Design review of a nanobody against a bacterial Roadblock/LC7 protein

The site on this bacterial Roadblock/LC7 domain-containing protein posed a problem of mixed chemistry. Hydrophobic side chains lay among charged groups and loop backbone, so a binder had to cover nonpolar surface without stranding polar atoms. All structures and binding effects described here were computed, not measured.

Target sequence: MKLHPEAEAFCREKLGGLIDRCEGAYGAILSTIDGNELTAATQRELPTSRIAAMSSSLVALGETMAREARQQACKFVIVENSDGYAVTMRITPRLVLTSFAGKQANLGMLLSSSRATADVIASSVKTS

Starting nanobody: QVQLQESGGGLVQAGGSLRLSCAASGTISIFSAMGWYRQAPGKEREFVATITRGGSTDYADSVKGRFTISRDNAKNTVYLQMNSLKPEDTAVYYCAVELFLIGEPDYWGQGTQVTVSS

In silico complex, binder last:
Amino acid sequence: MKLHPEAEAFCREKLGGLIDRCEGAYGAILSTIDGNELTAATQRELPTSRIAAMSSSLVALGETMAREARQQACKFVIVENSDGYAVTMRITPRLVLTSFAGKQANLGMLLSSSRATADVIASSVKTS
Amino acid sequence: QVQLQESGGGLVQAGGSLRLSCAASGTISIFSAMGWYRQAPGKEREFVATITRGGSTDYADSVKGRFTISRDNAKNTVYLQMNSLKPEDTAVYYCAVELFLIGEPDYWGQGTQVTVSS
């Protein structure tokens, strides 16, 4: 499964912008809800195809948990690790954004920058 | 919120030509592709042709050289010129809009019947 070429270029640019704007961020991956990698921007070696697959499962579980707890929509799934953060979120019915930052990063900045990037990508689907 | 209005289908003899049109209304992505799919009775819907907003085209092997897709971005209208028609081209032809992913239409028209008699 692939993005249209112009959409792929646009999305890759926006992922790069996320990394550039968010101090400590080192990877961002756009993937399908079914776990297929579409495009990525990275500053470290990452197994982006495997991460895309894992991101699909994380979103599904996060959404299920939100529903079971009657908390409505799942906004983020956050994995806080010893050496950093991973944040994954659904940005359209078919698309998922996953971002990574080191432990020195500000988590609030990572969340806000990831949401801003997600919103820009999602709005490209709705522009007239 | 995209509505698709198809026209141009009908009955034509083998070797003949038809031109299908599809006008889109509503909000369309700046990276959208528009295209055509077809479905013969008892068969799966199959890809025919797409064109991006920038003019890049793709065709199914079965129609290459006979069908030409074009697009008028000012009117949000896509056209399918079908030449050298064969009985196996008989199908309902559906206009489709792909907002983001290749081969994943988000909006469909109601379809227009094309019948090619021998």
């Amino acid at each position: 499964m692939k993005l249209h070429p112009e959409a792929e270029a646009f999305c890759r640019e926006k992922l790069g912008g996320l990394i550039d704007r968010c101090e400590g961020a080192y990877g961002a991956i756009l993937s399908t809800i079914d776990g297929n990698e579409l495009t990525a921007a990275t500053q470290r070696e990452l197994p982006t195809s495997r991460i895309a697959a894992m991101s699909s499962s994380l979103v599904a579980l996060g959404e299920t948990m939100a529903r079971e707890a009657r908390q409505q929509a799942c906004k983020f799934v956050i994995v806080e690790n010893s050496d950093g953060y991973a944040v994954t979120m659904r940005i359209t019915p078919r698309l998922v954004l996953t971002s990574f930052a080191g432990k020195q990063a500000n988590l609030g900045m990572l969340l806000s920058s990831s949401r801003a990037t997600a919103d820009v990508i999602a709005s490209s689907v709705k522009t007239s | 919120q995209v509505q698709l209005q198809e026209s141009g289908g009908g009955l034509v003899q083998a070797g003949g030509s038809l031109r299908l049109s599809c006008a889109a209304s509503g909000t369309i992505s700046i990276f959208s592709a528009m295209g055509w799919y077809r479905q013969a009775p008892g068969k799966e819907r199959e890809f025919v042709a797409t064109i991006t907003r920038g003019g890049s085209t793709d065709y199914a092997d079965s129609v290459k050289g006979r069908f030409t897709i074009s697009r008028d971005n000012a009117k949000n209208t896509v056209y399918l010129q079908m030449n050298s028609l064969k009985p196996e081209d008989t199908a309902v032809y559906y206009c489709a809009v792909e907002l983001f992913l290749i081969g994943e239409p988000d909006y469909w028209g109601q379809g227009t019947q094309v019948t090619v008699s021998s």

Numbering is sequential along each chain, rather than by an antibody scheme. At the start, the binder's CDR3 lay along target residues M1 to H4, with its F100 among hydrophobic side chains and its E104 forming a salt bridge with target R94. CDR1 met the target's first helix and C-terminal end. Each round mutated the best design so far and was compared with it.

Round 1. Changing I to Q at position 30, in CDR1, left predicted binding about the same. The isoleucine had only grazed target S124, and the glutamine found no lasting partner. A salt bridge appeared between binder D106 and target R94 without evident benefit, and the starting design was retained.

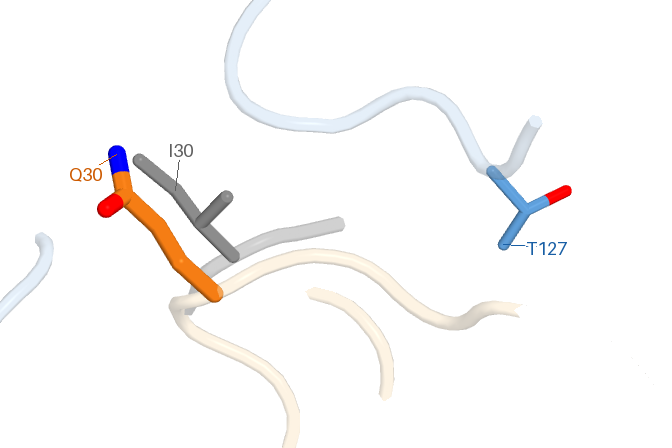
I to Q at position 30 near target T127, with the old side chain gray, the new one orange and target residues blue. Each close-up shows one of several predicted models, with close polar atoms joined by dashes; some don't hold up in repeat predictions, and the text doesn't count them.

Round 2. Together, S to Y at position 29 in CDR1 and L to F at position 101 in CDR3 were predicted to improve binding. The tyrosine gave up the serine's hydrogen bond to the backbone of target S124 and made no steady contact. The phenylalanine kept the leucine's contacts with target M1, L3 and L38 and added R94. A broader ring plausibly suited that largely hydrophobic patch, though neither mutation was tested alone. Both were carried forward.

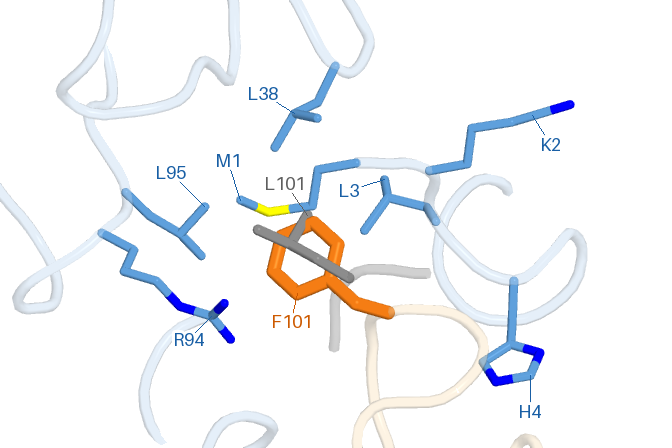
L to F at position 101, with target M1, L3, L38, R94 and their neighbours.

Round 3. With A to M at position 33 in CDR1 and F to L at position 100 in CDR3, predicted binding was weaker. The methionine rested against target H4, which the alanine had hardly reached, but binder E98 lost its hydrogen bond to that histidine. The leucine kept target L3, V125 and the backbone bond to H4, while losing A7, C11, L95, I121 and S124. An underfilled hydrophobic pocket was a likely cause, and the pair was dropped.

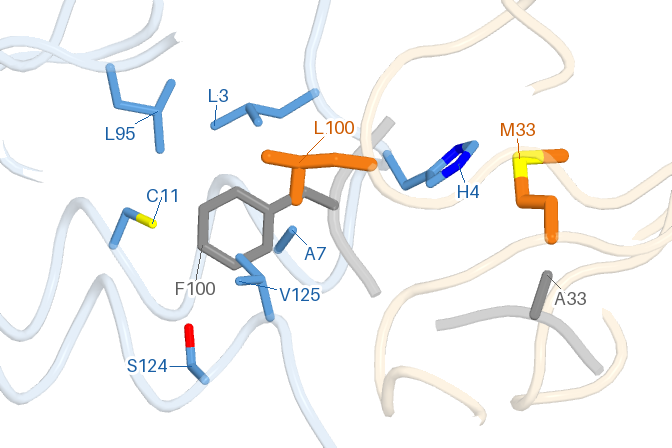
F to L at position 100 and A to M at position 33, with target L3, H4, A7, C11, L95 and V125.

Round 4. Substituting I to R at position 30 made no appreciable difference to predicted binding. Both side chains lay against target F10, so arginine apparently did a job that isoleucine was already doing. Small contact gains elsewhere did not change the outcome, and the round 2 design remained the best design so far.

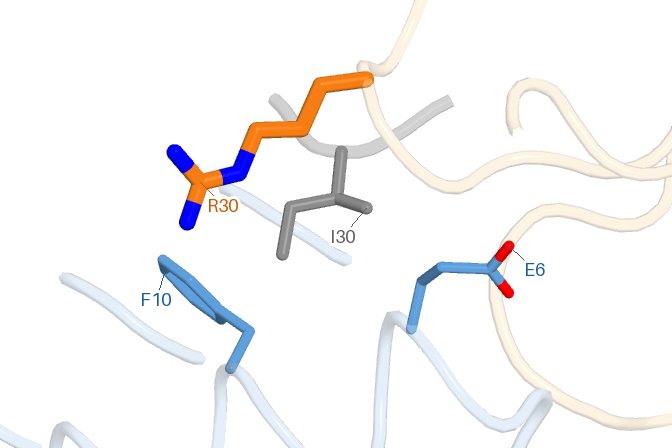
I to R at position 30, with target E6 and F10.

Round 5. Two CDR3 mutations, I to Q at position 102 and D to A at position 106, were predicted to strengthen binding. The glutamine preserved the backbone pairing with target K2, packed against that residue and added a hydrogen bond to the backbone of target L3, as an amide can and isoleucine's side chain cannot. The alanine lost the aspartate's contact with target K126. The pose also shifted, bringing binder Y29 and F31 against target S128 and taking binder I30 off target F10, so the gain had no single clear source. Both mutations were kept.

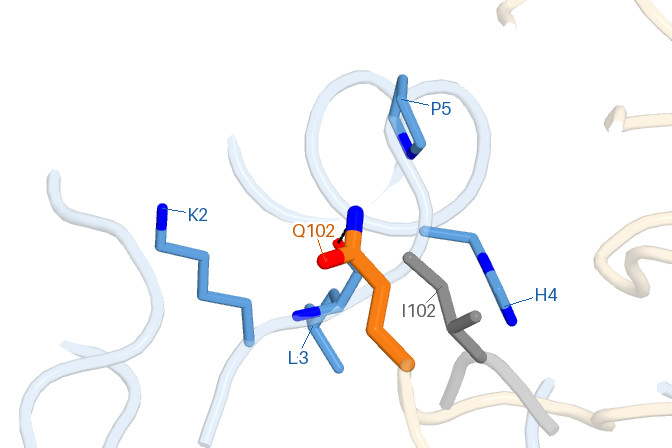
I to Q at position 102, with target K2, L3, H4 and P5.

Round 6. Combining F to T at position 31 in CDR1 with S to N at position 56 in CDR2 was predicted to impair binding. The phenylalanine had spanned target E6, A7, F10, S124 and S128, whereas the threonine reached only A7 and F10. The asparagine touched target P5 just as the serine had. Reduced coverage of the helix seemed the likelier explanation, and neither mutation was kept.

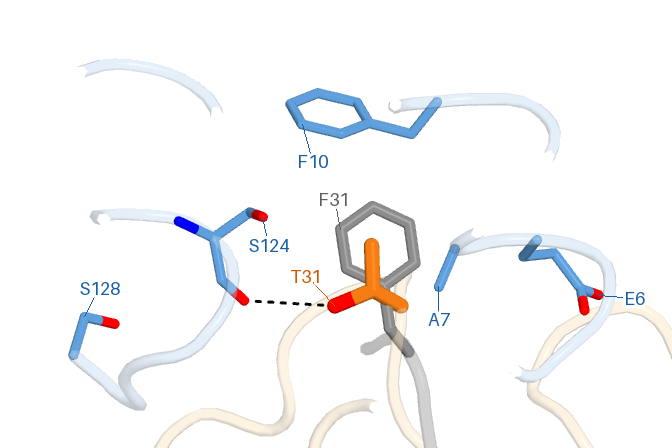
F to T at position 31, with target E6, A7, F10, S124 and S128.

Round 7. When I to R at position 30 was tried on the updated design, predicted binding was stronger, and the arginine was adopted. Here the isoleucine had merely brushed target S128, while the longer arginine packed against both S128 and F10. Binder S56 also gained a hydrogen bond to target E6, although binder Y29 and F31 left S128. The contrast with round 4 suggested that arginine's reach mattered once the pose had shifted.

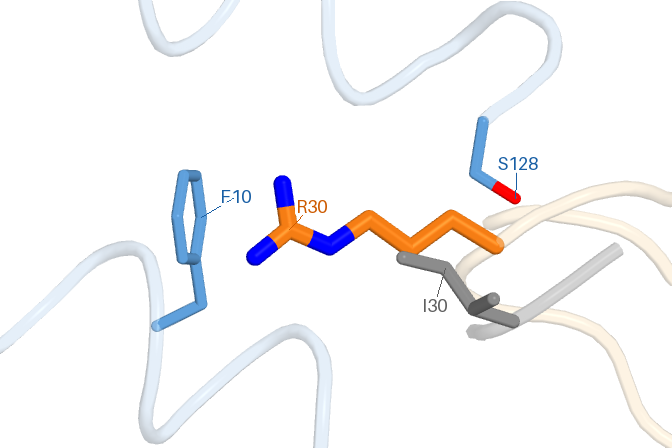
I to R at position 30, with target F10 and S128.

Round 8. Predicted binding was essentially unchanged by Y to D at position 29. The tyrosine had touched target K126 and T127, and the aspartate kept only K126, forming no salt bridge despite its opposite charge. Binder R30 also lost target F10, which cautioned against crediting round 7 to that contact alone. The tyrosine stayed.

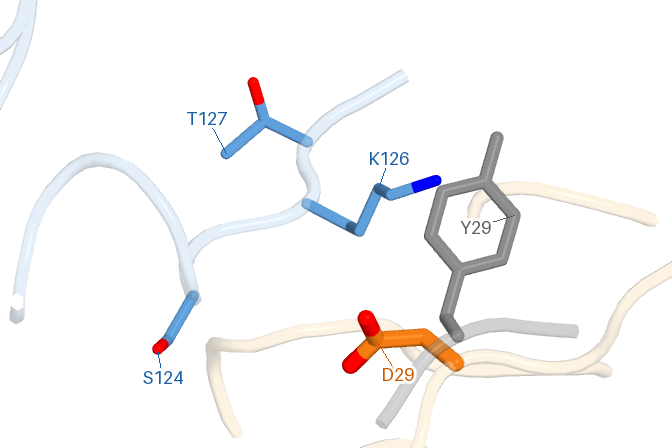
Y to D at position 29, with target S124, K126 and T127.

Round 9. The pairing of F to L at position 31 with G to E at position 55, in CDR2, was predicted to weaken binding. The leucine held target E6, A7 and F10 but lost S124, and binder L99 lost its backbone hydrogen bond to target H4. The glutamate, like the glycine, scarcely met target E6, but it placed a like charge nearby. Either the missing ring or charge repulsion could have been responsible, and both mutations were discarded.

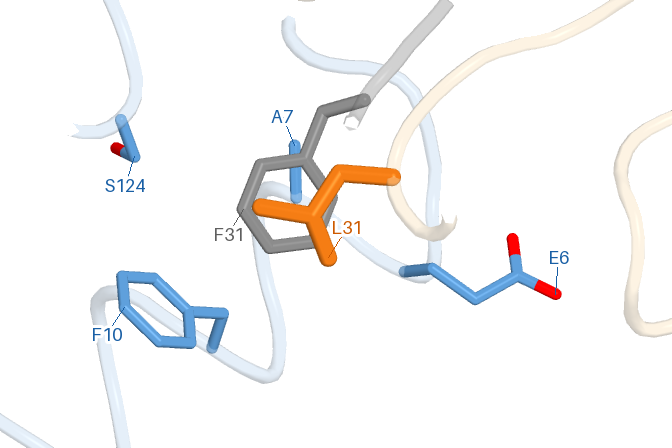
F to L at position 31, with target E6, A7, F10 and S124.

Round 10. Predicted binding was weaker after A to Y at position 33 and T to Y at position 52, in CDR2. Binder Y33 kept the alanine's contact with target H4 and hydrogen-bonded to both the backbone and side chain of target E6. Binder Y52, however, lost the threonine's hydrogen bond to E6 and its contact with H4, and binder L99 again lost its bond to H4. Two large rings may have crowded the start of the helix. Neither was retained.

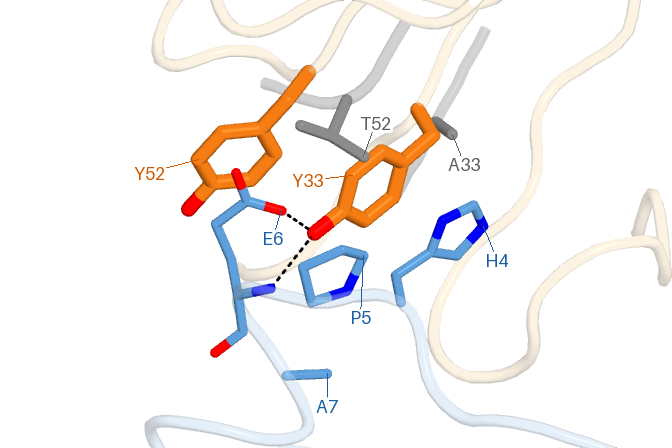
A to Y at position 33 and T to Y at position 52, with target H4, P5, E6 and A7.

Round 11. Mutating I to L at position 28 in CDR1 and G to F at position 54 in CDR2 was predicted to improve binding. The leucine lost a marginal contact with target S128. The phenylalanine packed against target E6, where the glycine had offered almost nothing, perhaps covering the glutamate's nonpolar stem. Meanwhile binder F31 left target S124, and binder Y29 settled against S124 and V125, hydrogen-bonding to the S124 backbone. The pair became part of the best design so far.

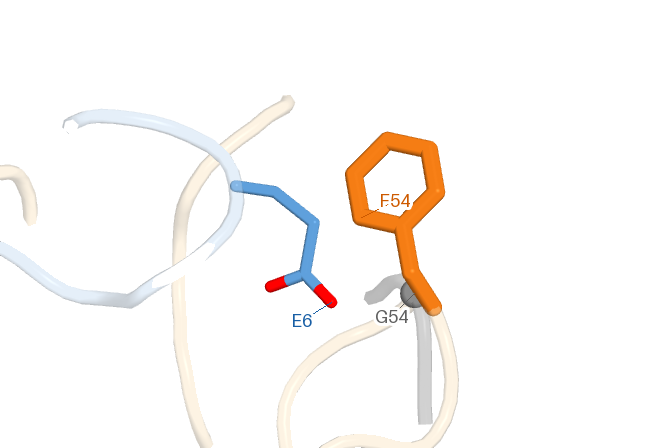
G to F at position 54, with target E6.

Round 12. In CDR3, F to Y at position 100 and F to L at position 101 were predicted to impair binding severely. Binder F100 had sat among target L3, A7, C11, L95 and V125, and binder F101 had covered target M1, L3, L38, R94, L95 and T127. The variant could not be placed reliably, so its contacts were unknown. Burying a hydroxyl in a hydrophobic pocket was a plausible cost, particularly as the starting design had accommodated leucine at 101. Both phenylalanines stayed.

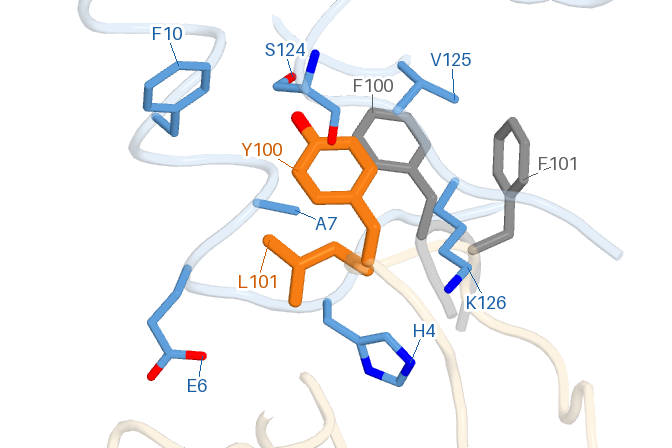
F to Y at position 100 and F to L at position 101, laid onto the earlier pose, with target H4, A7, F10, V125 and their neighbours.

Round 13. With A to F at position 33 and S to T at position 56, predicted binding was much weaker. The ring touched target E6 as well as H4, but the threonine lost the serine's contact with target P5 and its hydrogen bond to E6. Binder T52 also left target H4, and binder Y29 left target S124. Bulk at 33 may have displaced its neighbours, though the added methyl at 56 could also have contributed. The pair was rejected.

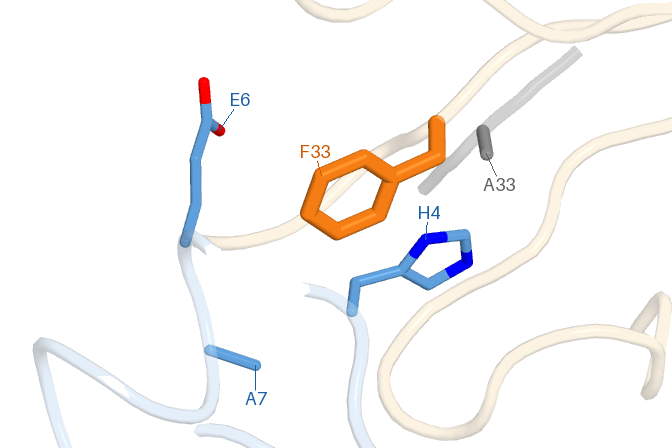
A to F at position 33, with target H4, E6 and A7.

Round 14. Reverting F to G at position 54, alongside E to D at position 98 in CDR3, was predicted to weaken binding. The glycine traded ring packing on target E6 for a backbone hydrogen bond, while binder S56 lost its own bond to E6. The aspartate still touched target H4 but no longer hydrogen-bonded to it, probably being too short. The two effects could not be separated, and neither mutation was kept.

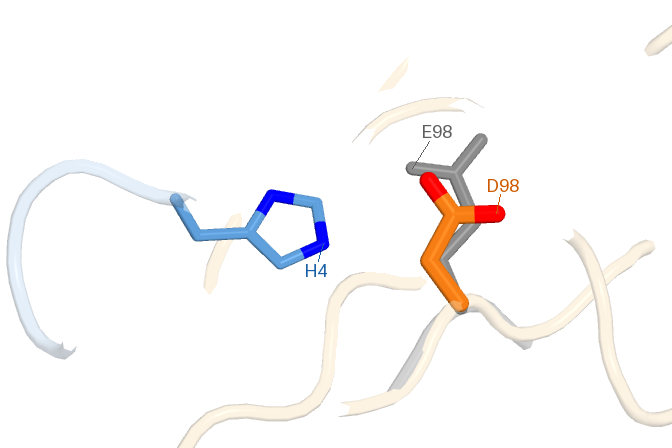
E to D at position 98, with target H4.

Round 15. The combination of F to I at position 31 and L to Y at position 99, in CDR3, made predicted binding far weaker. The phenylalanine had covered target E6, A7 and F10, while the leucine had packed against target K126, T127 and S128 and bonded to H4 through its backbone. No dependable pose emerged, so contacts could not explain the result. Both mutations were dropped.

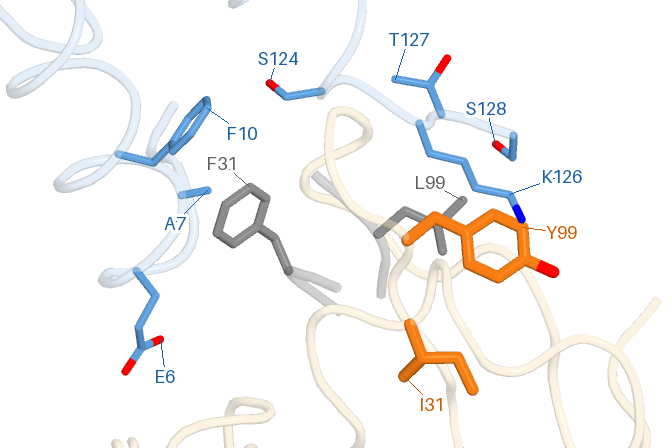
F to I at position 31 and L to Y at position 99, laid onto the earlier pose, with target E6, A7, F10 and K126 to S128.

The best design overall came from round 11 and carried L28, Y29, R30, F54, F101, Q102 and A106. Its predicted binding was far stronger than that of the start, and its interface was modelled with confidence.

Final nanobody: QVQLQESGGGLVQAGGSLRLSCAASGTLYRFSAMGWYRQAPGKEREFVATITRFGSTDYADSVKGRFTISRDNAKNTVYLQMNSLKPEDTAVYYCAVELFFQGEPAYWGQGTQVTVSS

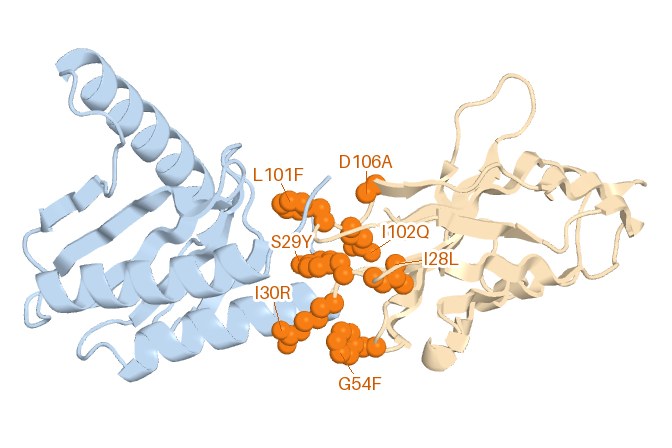
The final complex, with the target pale blue, the binder pale orange and side chains that differ from the start as orange spheres.

For this target, the predictions favored three phenylalanines on the binder: F100 in the pocket around target L3, C11, L95 and V125, F101 over target M1 and L38, and F31 against target A7 and F10. They favored polar partners around that core, with binder E98 reaching target H4, the small hydroxyl side chains of binder T52 and S56 bonding to target E6, and binder Q102 pairing with the backbone of target K2. The salt bridge from binder E104 to target R94 persisted but was never tested. At the edges, a ring at 54 and leucine at 99 belonged to the best design, arginine at 30 helped only in the later pose, and position 29 tolerated aspartate when it was tried.

The predictions disfavored smaller side chains at 31, leucine or tyrosine at 100, anything bulkier than alanine at 33, and a shorter acid at 98. Each of those warnings came from paired mutations, so they are best read as patterns rather than isolated effects.